Side-chain replacements in a minibinder against a Chloroflexota DNA polymerase beta domain

Target, a DNA polymerase beta domain protein region from Chloroflexota: MLARLRAIAAQIRRERDVEDIRVFGSLARGDATGTSDVDVLIIVRHSAEPDMVRRILSFLPYFDLDRGTDLLVYTRAELEQQLAAQNPFLHRIWRESLPL

Starting binder, 85 residues: SEEERIAREAEEEIRKAIIRARELIGVYRDYLKKYPDPEGAALARAYLKKHYAEKLQRIMNKYGTPEARIKEALAEIEEAIDENI

Predicted starting complex, target first:
């Protein structure tokens, strides 16, 4: 799975203006099962699209996998704001995440 | 028994799915409050409902969980989506 995700991340970097692509959740913790969702965080430098769902939908086709994908797409500024606000979910995601 | 172990594992996976769904619903709700967009909200509801319907289907296929339990879990997630997005 990680090798597949690294290939997808390389394709995204060639085609899109992204700053970082990270895995989080069970894959990042090393406790994923064969039915575990794939959890991906994408950080973009800028976005003309302020709606996160539209961002997600634009990236989602890259993740043609045999399992579900939980995809979050933030600008760097948005991520920094959420971490400064001490959102427990985002703090956990950021701390456990691994670069692809 | 083996049947009881399988049922406990399936229920654990269902509960993890519900918890993650509520976390993602919160992320989308907070985002849509900052950037109001009725079309984006409709997209988020449709995306999340399909996403978790597929996840719960995979749990049912893996564990043989009764369809009634899967429908109950999906209804819980869909209600949370509709209440918050």

The site on the target combines nonpolar residues, including M52, V53, I56, L57, L72 and F89, with the acidic D37, D39 and D70 and the basic R54 and R92. A target loop adds P50 and D51. The binder meets this surface with its first two helices and the loop between them. All structures and effects described here are computed predictions, and none has been measured. Each step is compared with the parent sequence, meaning the best design up to that point.

1. After R20->I and L24->K, both in helix 1, predicted binding deteriorates sharply. In the parent, R20 forms salt bridges with target D39 and D70, while L24 rests against target D70, L72 and F89. The variant cannot be placed on the target reliably. Removing the salt bridges and putting a charge beside nonpolar residues could both hurt, but this step does not separate them.

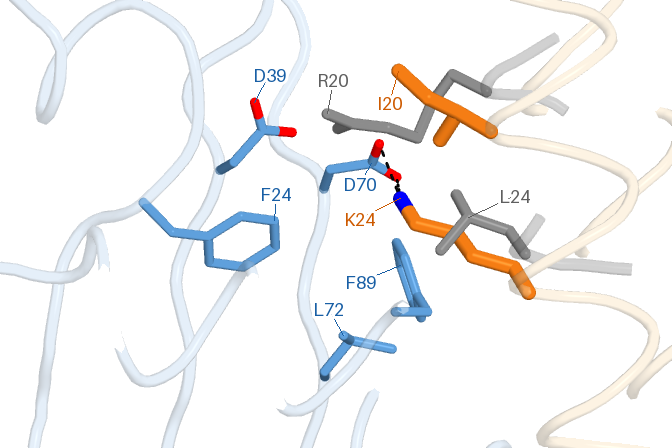
R20->I and L24->K with target F24, D39, D70, L72 and F89, showing old side chains in gray, new ones in orange and target residues in blue. Throughout, dashed lines are the polar contacts of just the one model drawn; the text follows the consensus of the predictions, so the two can differ.

2. R20->V with G40->W gives what is predicted to be a far worse binder, again without a dependable bound structure. Valine cannot pair with the target aspartates. G40, in helix 2, only grazes target D51, V53 and R54, and there may be no room there for tryptophan. Either replacement could be responsible.

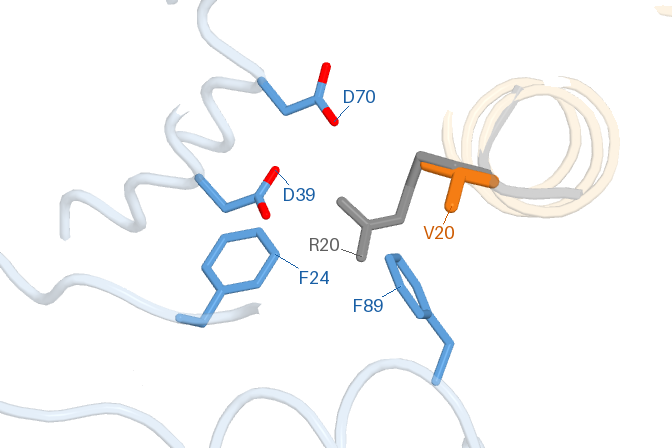
R20->V, with the variant superimposed on the earlier design's pose, near target F24, D39, D70 and F89.

3. Under A44->R, computed affinity moves downward. This helix 2 alanine sits against target V53. Arginine also reaches target I56, but a long, charged side chain probably suits these nonpolar neighbors poorly. The hydrogen bond from binder K34 to target Q81 is lost as well.

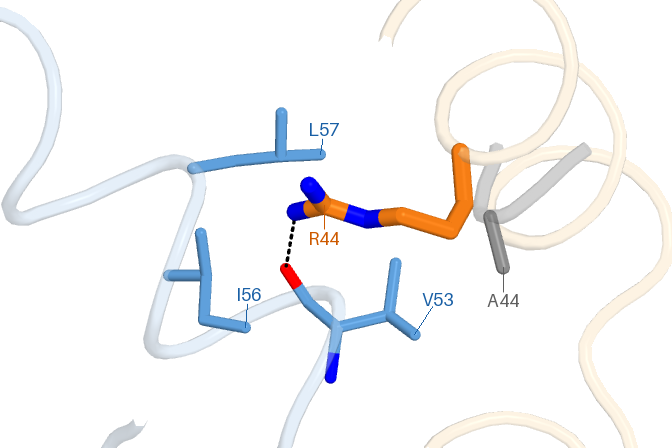
A44->R beside target V53, I56 and L57.

4. The modeled complex suggests that Y35->V leaves binding essentially unchanged. The loop tyrosine only brushes target P50, and valine makes no lasting contact, so there seems little to lose. The parent sequence stays.

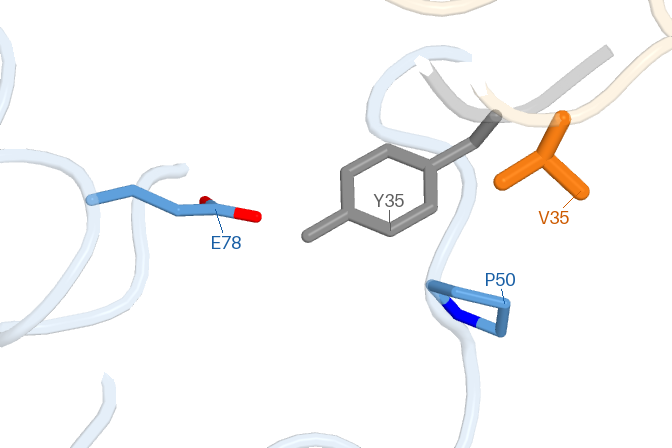
Y35->V with target P50 and E78.

5. Predicted binding deteriorates after K55->N in helix 2. Lysine lies against target D37 and forms a salt bridge with it, whereas the shorter, neutral asparagine offers only a hydrogen bond. The lost charge is a likely cause, although binder L24 and K34 also let go of target F89 and Q81, respectively.

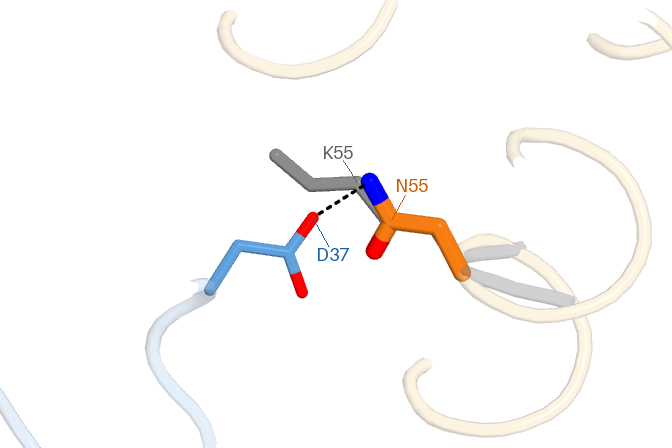
K55->N next to target D37.

6. Y31->M is probably a neutral change for computed binding. In helix 1, tyrosine touches target D51, M52 and E78 and hydrogen-bonds to target R55, E78 and the P50 backbone. Methionine keeps only the M52 contact, which suggests that the tyrosine's polar bonds bring little net benefit. The replacement is not kept.

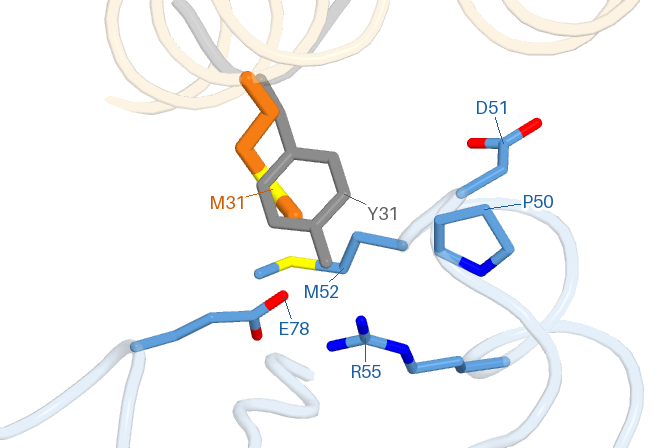
Y31->M among target P50, D51, M52, R55 and E78.

7. Under Y35->F together with H51->Y, expected affinity falls. In the loop, phenylalanine gives up the marginal contact with target P50. In helix 2, H51 lies against target G68 and T69 and hydrogen-bonds to target D70. Tyrosine touches the same residues but directs its hydrogen bond to target D37.

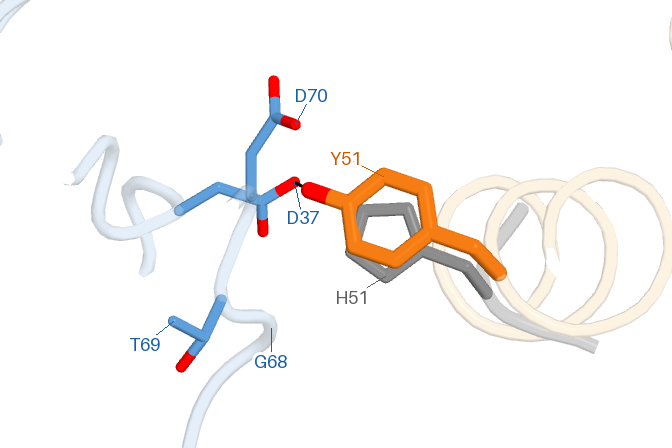
H51->Y, from the paired replacement, with target D37, G68, T69 and D70.

8. The modeled complex suggests that H51->Y alone loosens binding. The hydrogen bond again moves from target D70 to D37, so this replacement can account for a decline without Y35->F. A polar interaction with D70 may be worth more here than a larger ring pressed against it.

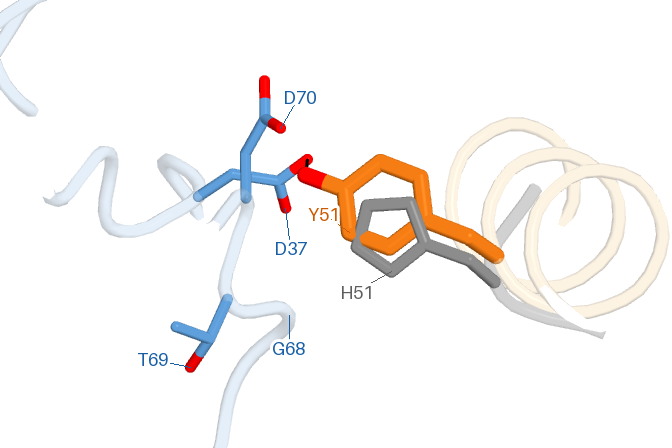
H51->Y alone, with target D37, G68, T69 and D70.

9. After Y31->N, predicted binding improves. Asparagine gives up the tyrosine's bonds to target P50, R55 and E78, but stays against target M52 and hydrogen-bonds to its backbone and to target D51. Binder V27, L32 and Y35 gain contacts with target L72, V53 and D51, respectively, though binder K34 and A44 lose theirs. Since methionine was neutral, the gain plausibly comes from a short amide that can pair with the target backbone. N31 enters the parent sequence.

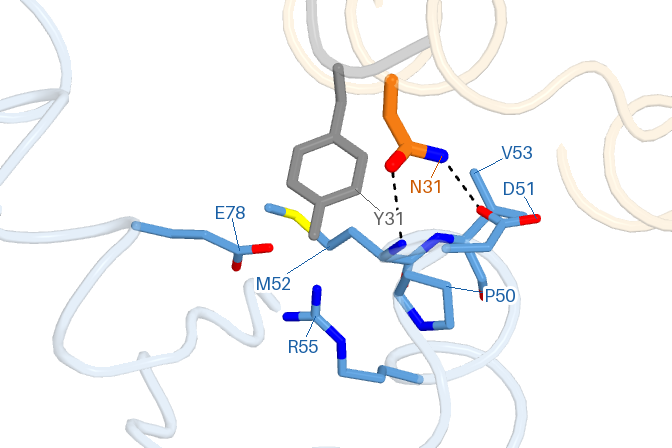
Y31->N with target P50, D51, M52, V53, R55 and E78.

10. R58->Q with I59->H, both in helix 2, is predicted to make a worse binder. Glutamine trades the salt bridge with target D37 for a hydrogen bond to the target D66 backbone and contact with target R67. Both positions stop touching target T35. The lost charge pair echoes step 5, but its share of the decline is not isolated.

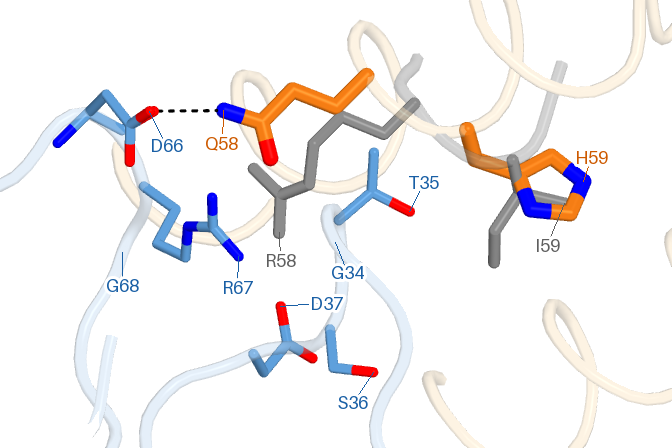
R58->Q and I59->H with target G34, T35, S36, D37, D66, R67 and G68.

11. Under D37->S in the binder's loop, computed affinity moves upward. The aspartate forms a salt bridge with target R54 but also sits near the negative target D51. Serine has no persistent contact in this model, so relief of repulsion may outweigh the lost bridge. Binder N31 gains a hydrogen bond to the target P50 backbone, and binder K34 regains target Q81. S37 is carried forward.

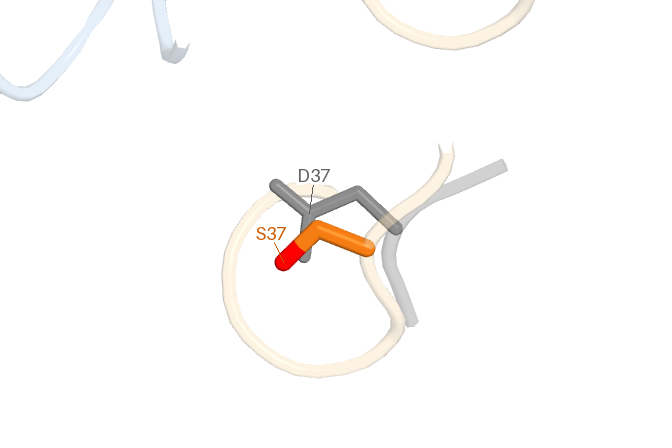
D37->S, with the old binder superimposed on the new pose and no target residue near enough to draw.

12. The modeled complex suggests that K34->H, in helix 1, loosens binding. Histidine keeps the hydrogen bond to target Q81 and adds packing against it, so the local contacts do not explain the result. The cost may lie with binder N31, which loses its bonds to the backbone of target P50 and M52.

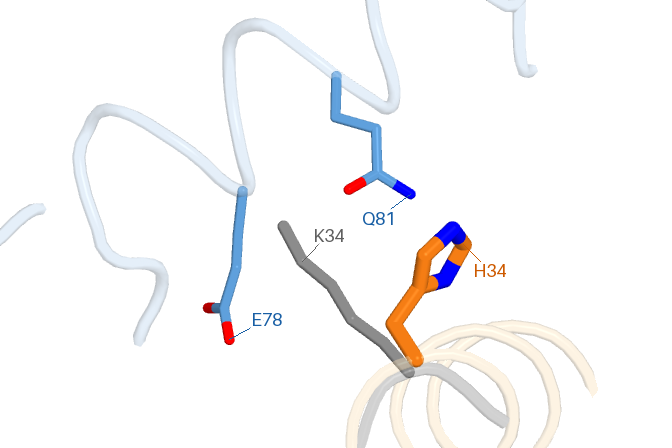
K34->H near target E78 and Q81.

13. Predicted binding deteriorates greatly after N31->K. The hydrogen bonds to the backbone of target P50 and M52 disappear, as does the packing against M52. Lysine forms a salt bridge with target E78 but comes close to the positive target R55, apparently a poor exchange for the fit of asparagine.

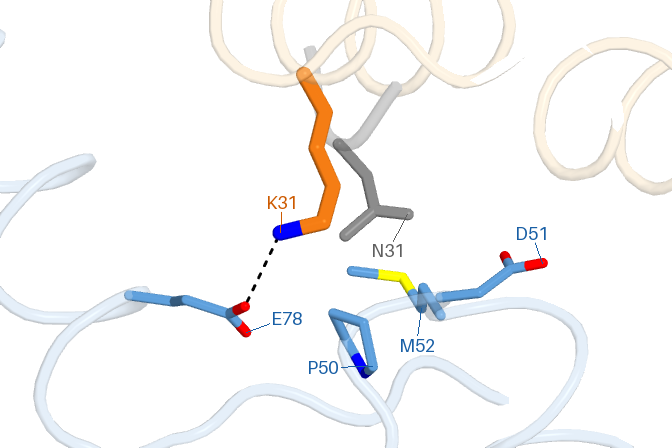
N31->K with target P50, D51, M52 and E78.

14. H51->N is expected to give a far worse binder. Both side chains hydrogen-bond to target D70, so that bond alone seems insufficient. Elsewhere some contacts form and others break, including that of binder L43 with target L57, but none clearly explains so large a drop.

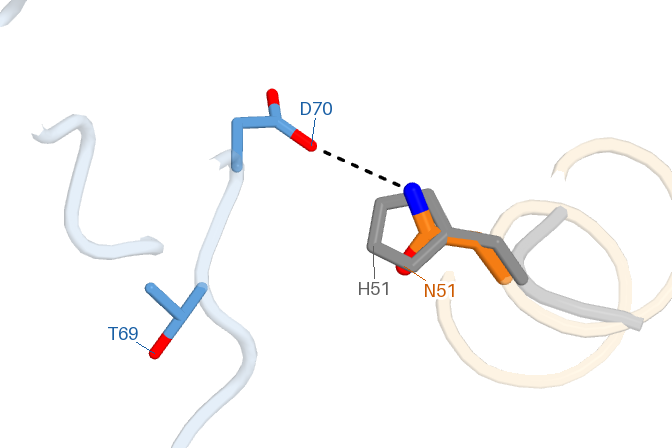
H51->N beside target T69 and D70.

15. Under Y28->L and H51->K, predicted affinity rises. In helix 1, leucine keeps the tyrosine's contacts with target M52 and V53 but not I56. Lysine turns the hydrogen bond with target D70 into a salt bridge and also bonds to the target T69 backbone. Charge pairing is a plausible reason for the gain, though neither replacement is tried alone. Both join the parent sequence.

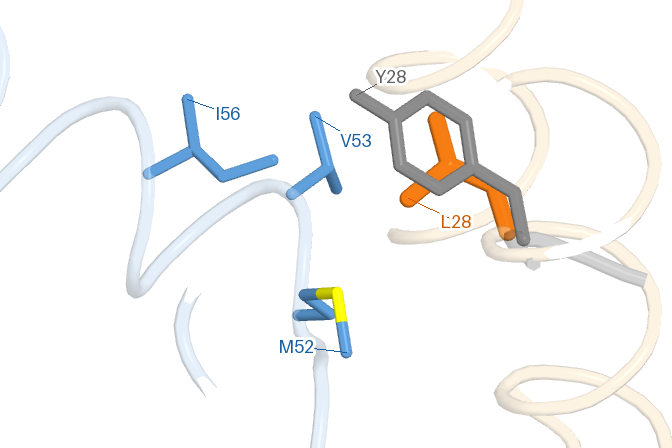
Y28->L against target M52, V53 and I56.

16. The modeled complex suggests that K62->Y, in helix 2, makes little difference to binding. A hydrogen bond to target T35 becomes a packing contact with the same residue, seemingly an even trade. The parent keeps K62.

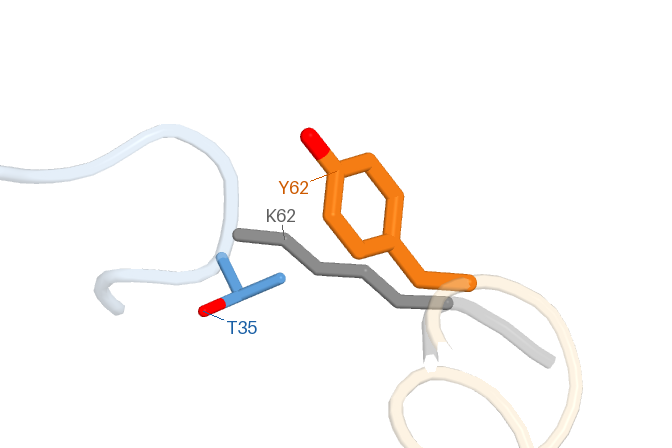
K62->Y next to target T35.

17. After E23->F and K51->N, computed binding deteriorates steeply. In helix 1, phenylalanine stays against target F89 and reaches target L72 and I93, but forfeits the salt bridge to target R92. Asparagine hardly reaches target T69 and D70, which lysine engages directly. Step 14 makes N51 a suspect, and the effect of F23 by itself remains unknown.

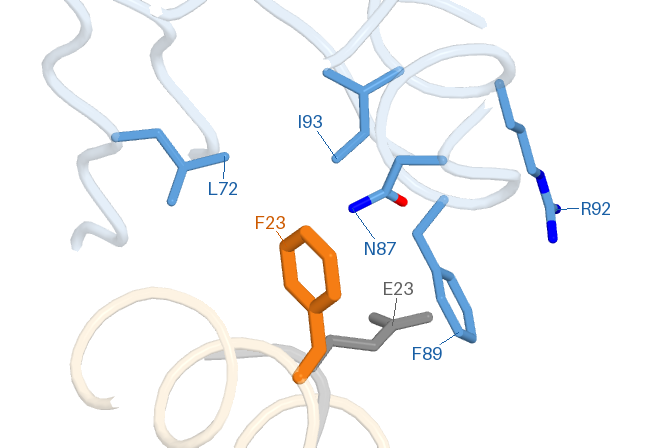
E23->F with target L72, N87, F89, R92 and I93.

18. V27->S with L43->V is predicted to yield a weaker binder. V27, in helix 1, nestles among target M52, L72 and F89, whereas serine only hydrogen-bonds to target Y74. L43, in helix 2, spans target V53, R54 and L57, whereas valine reaches only V53. Both replacements reduce nonpolar contact, and either may contribute.

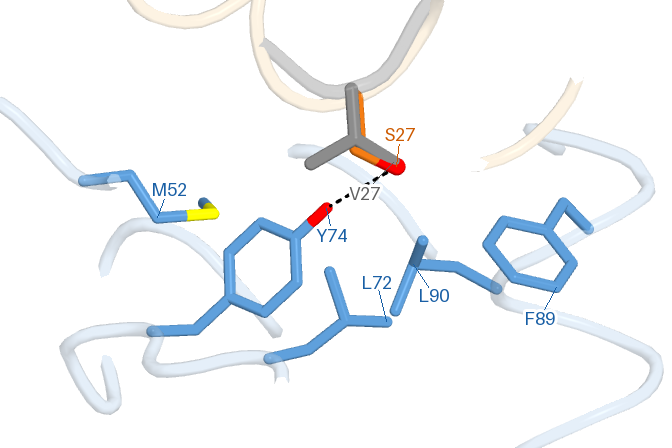
V27->S among target M52, L72, Y74, F89 and L90.

19. Under R20->H, expected affinity moves downward. Histidine, shorter and mostly uncharged, loses the salt bridges to target D39 and D70 and only skims D70. Those bridges appear to justify arginine despite its closeness to the positive target R92, in agreement with steps 1 and 2.

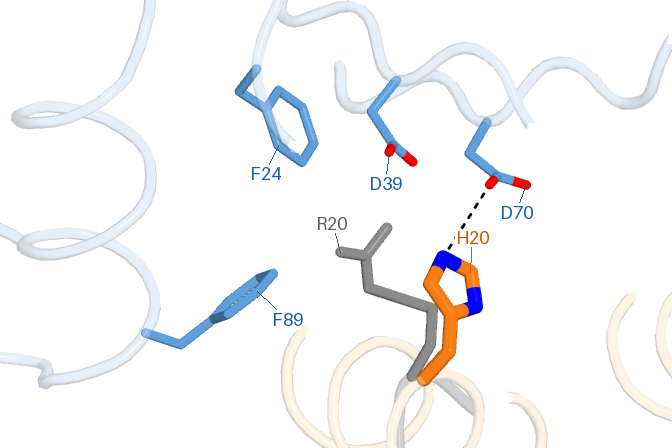
R20->H with target F24, D39, D70 and F89.

The best design overall comes from step 15 and carries Y28->L, Y31->N, D37->S and H51->K. It is predicted to bind far better than the start, and its interface is modeled with confidence.

Final sequence: SEEERIAREAEEEIRKAIIRARELIGVLRDNLKKYPSPEGAALARAYLKKKYAEKLQRIMNKYGTPEARIKEALAEIEEAIDENI

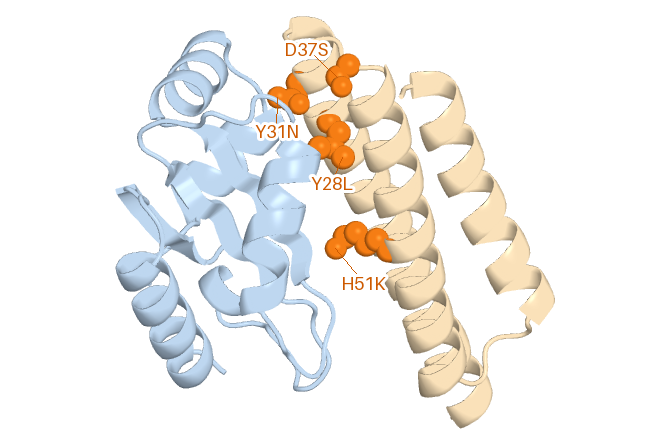
The whole final complex, with the target in pale blue, the binder in pale orange and the side chains that differ from the start as orange spheres.

Against this target, the predictions favor long, positive side chains facing the aspartates: binder R20 for target D39 and D70, binder K51 for target D70, and binder K55 and R58 for target D37. They favor nonpolar cover over target M52, V53, I56, L57, L72 and F89, supplied by binder V27, L28, L43, Y47 and a small A44. Near the target's P50 loop, they favor a short amide at binder position 31 that bonds to the backbone, and a neutral serine at binder position 37. Lysine is preferred to histidine at binder position 34, facing target Q81. Binder E23 and E39 pair with target R92 and R54, although their individual worth is untested.

Binder positions 35 and 62 appear tolerant of the single replacements tried. The predictions disfavor removing the positive charges that face the aspartates, tyrosine or asparagine at position 51, adding charge or trimming aliphatic side chains over the nonpolar patch, and placing like charges beside target D51 or R55.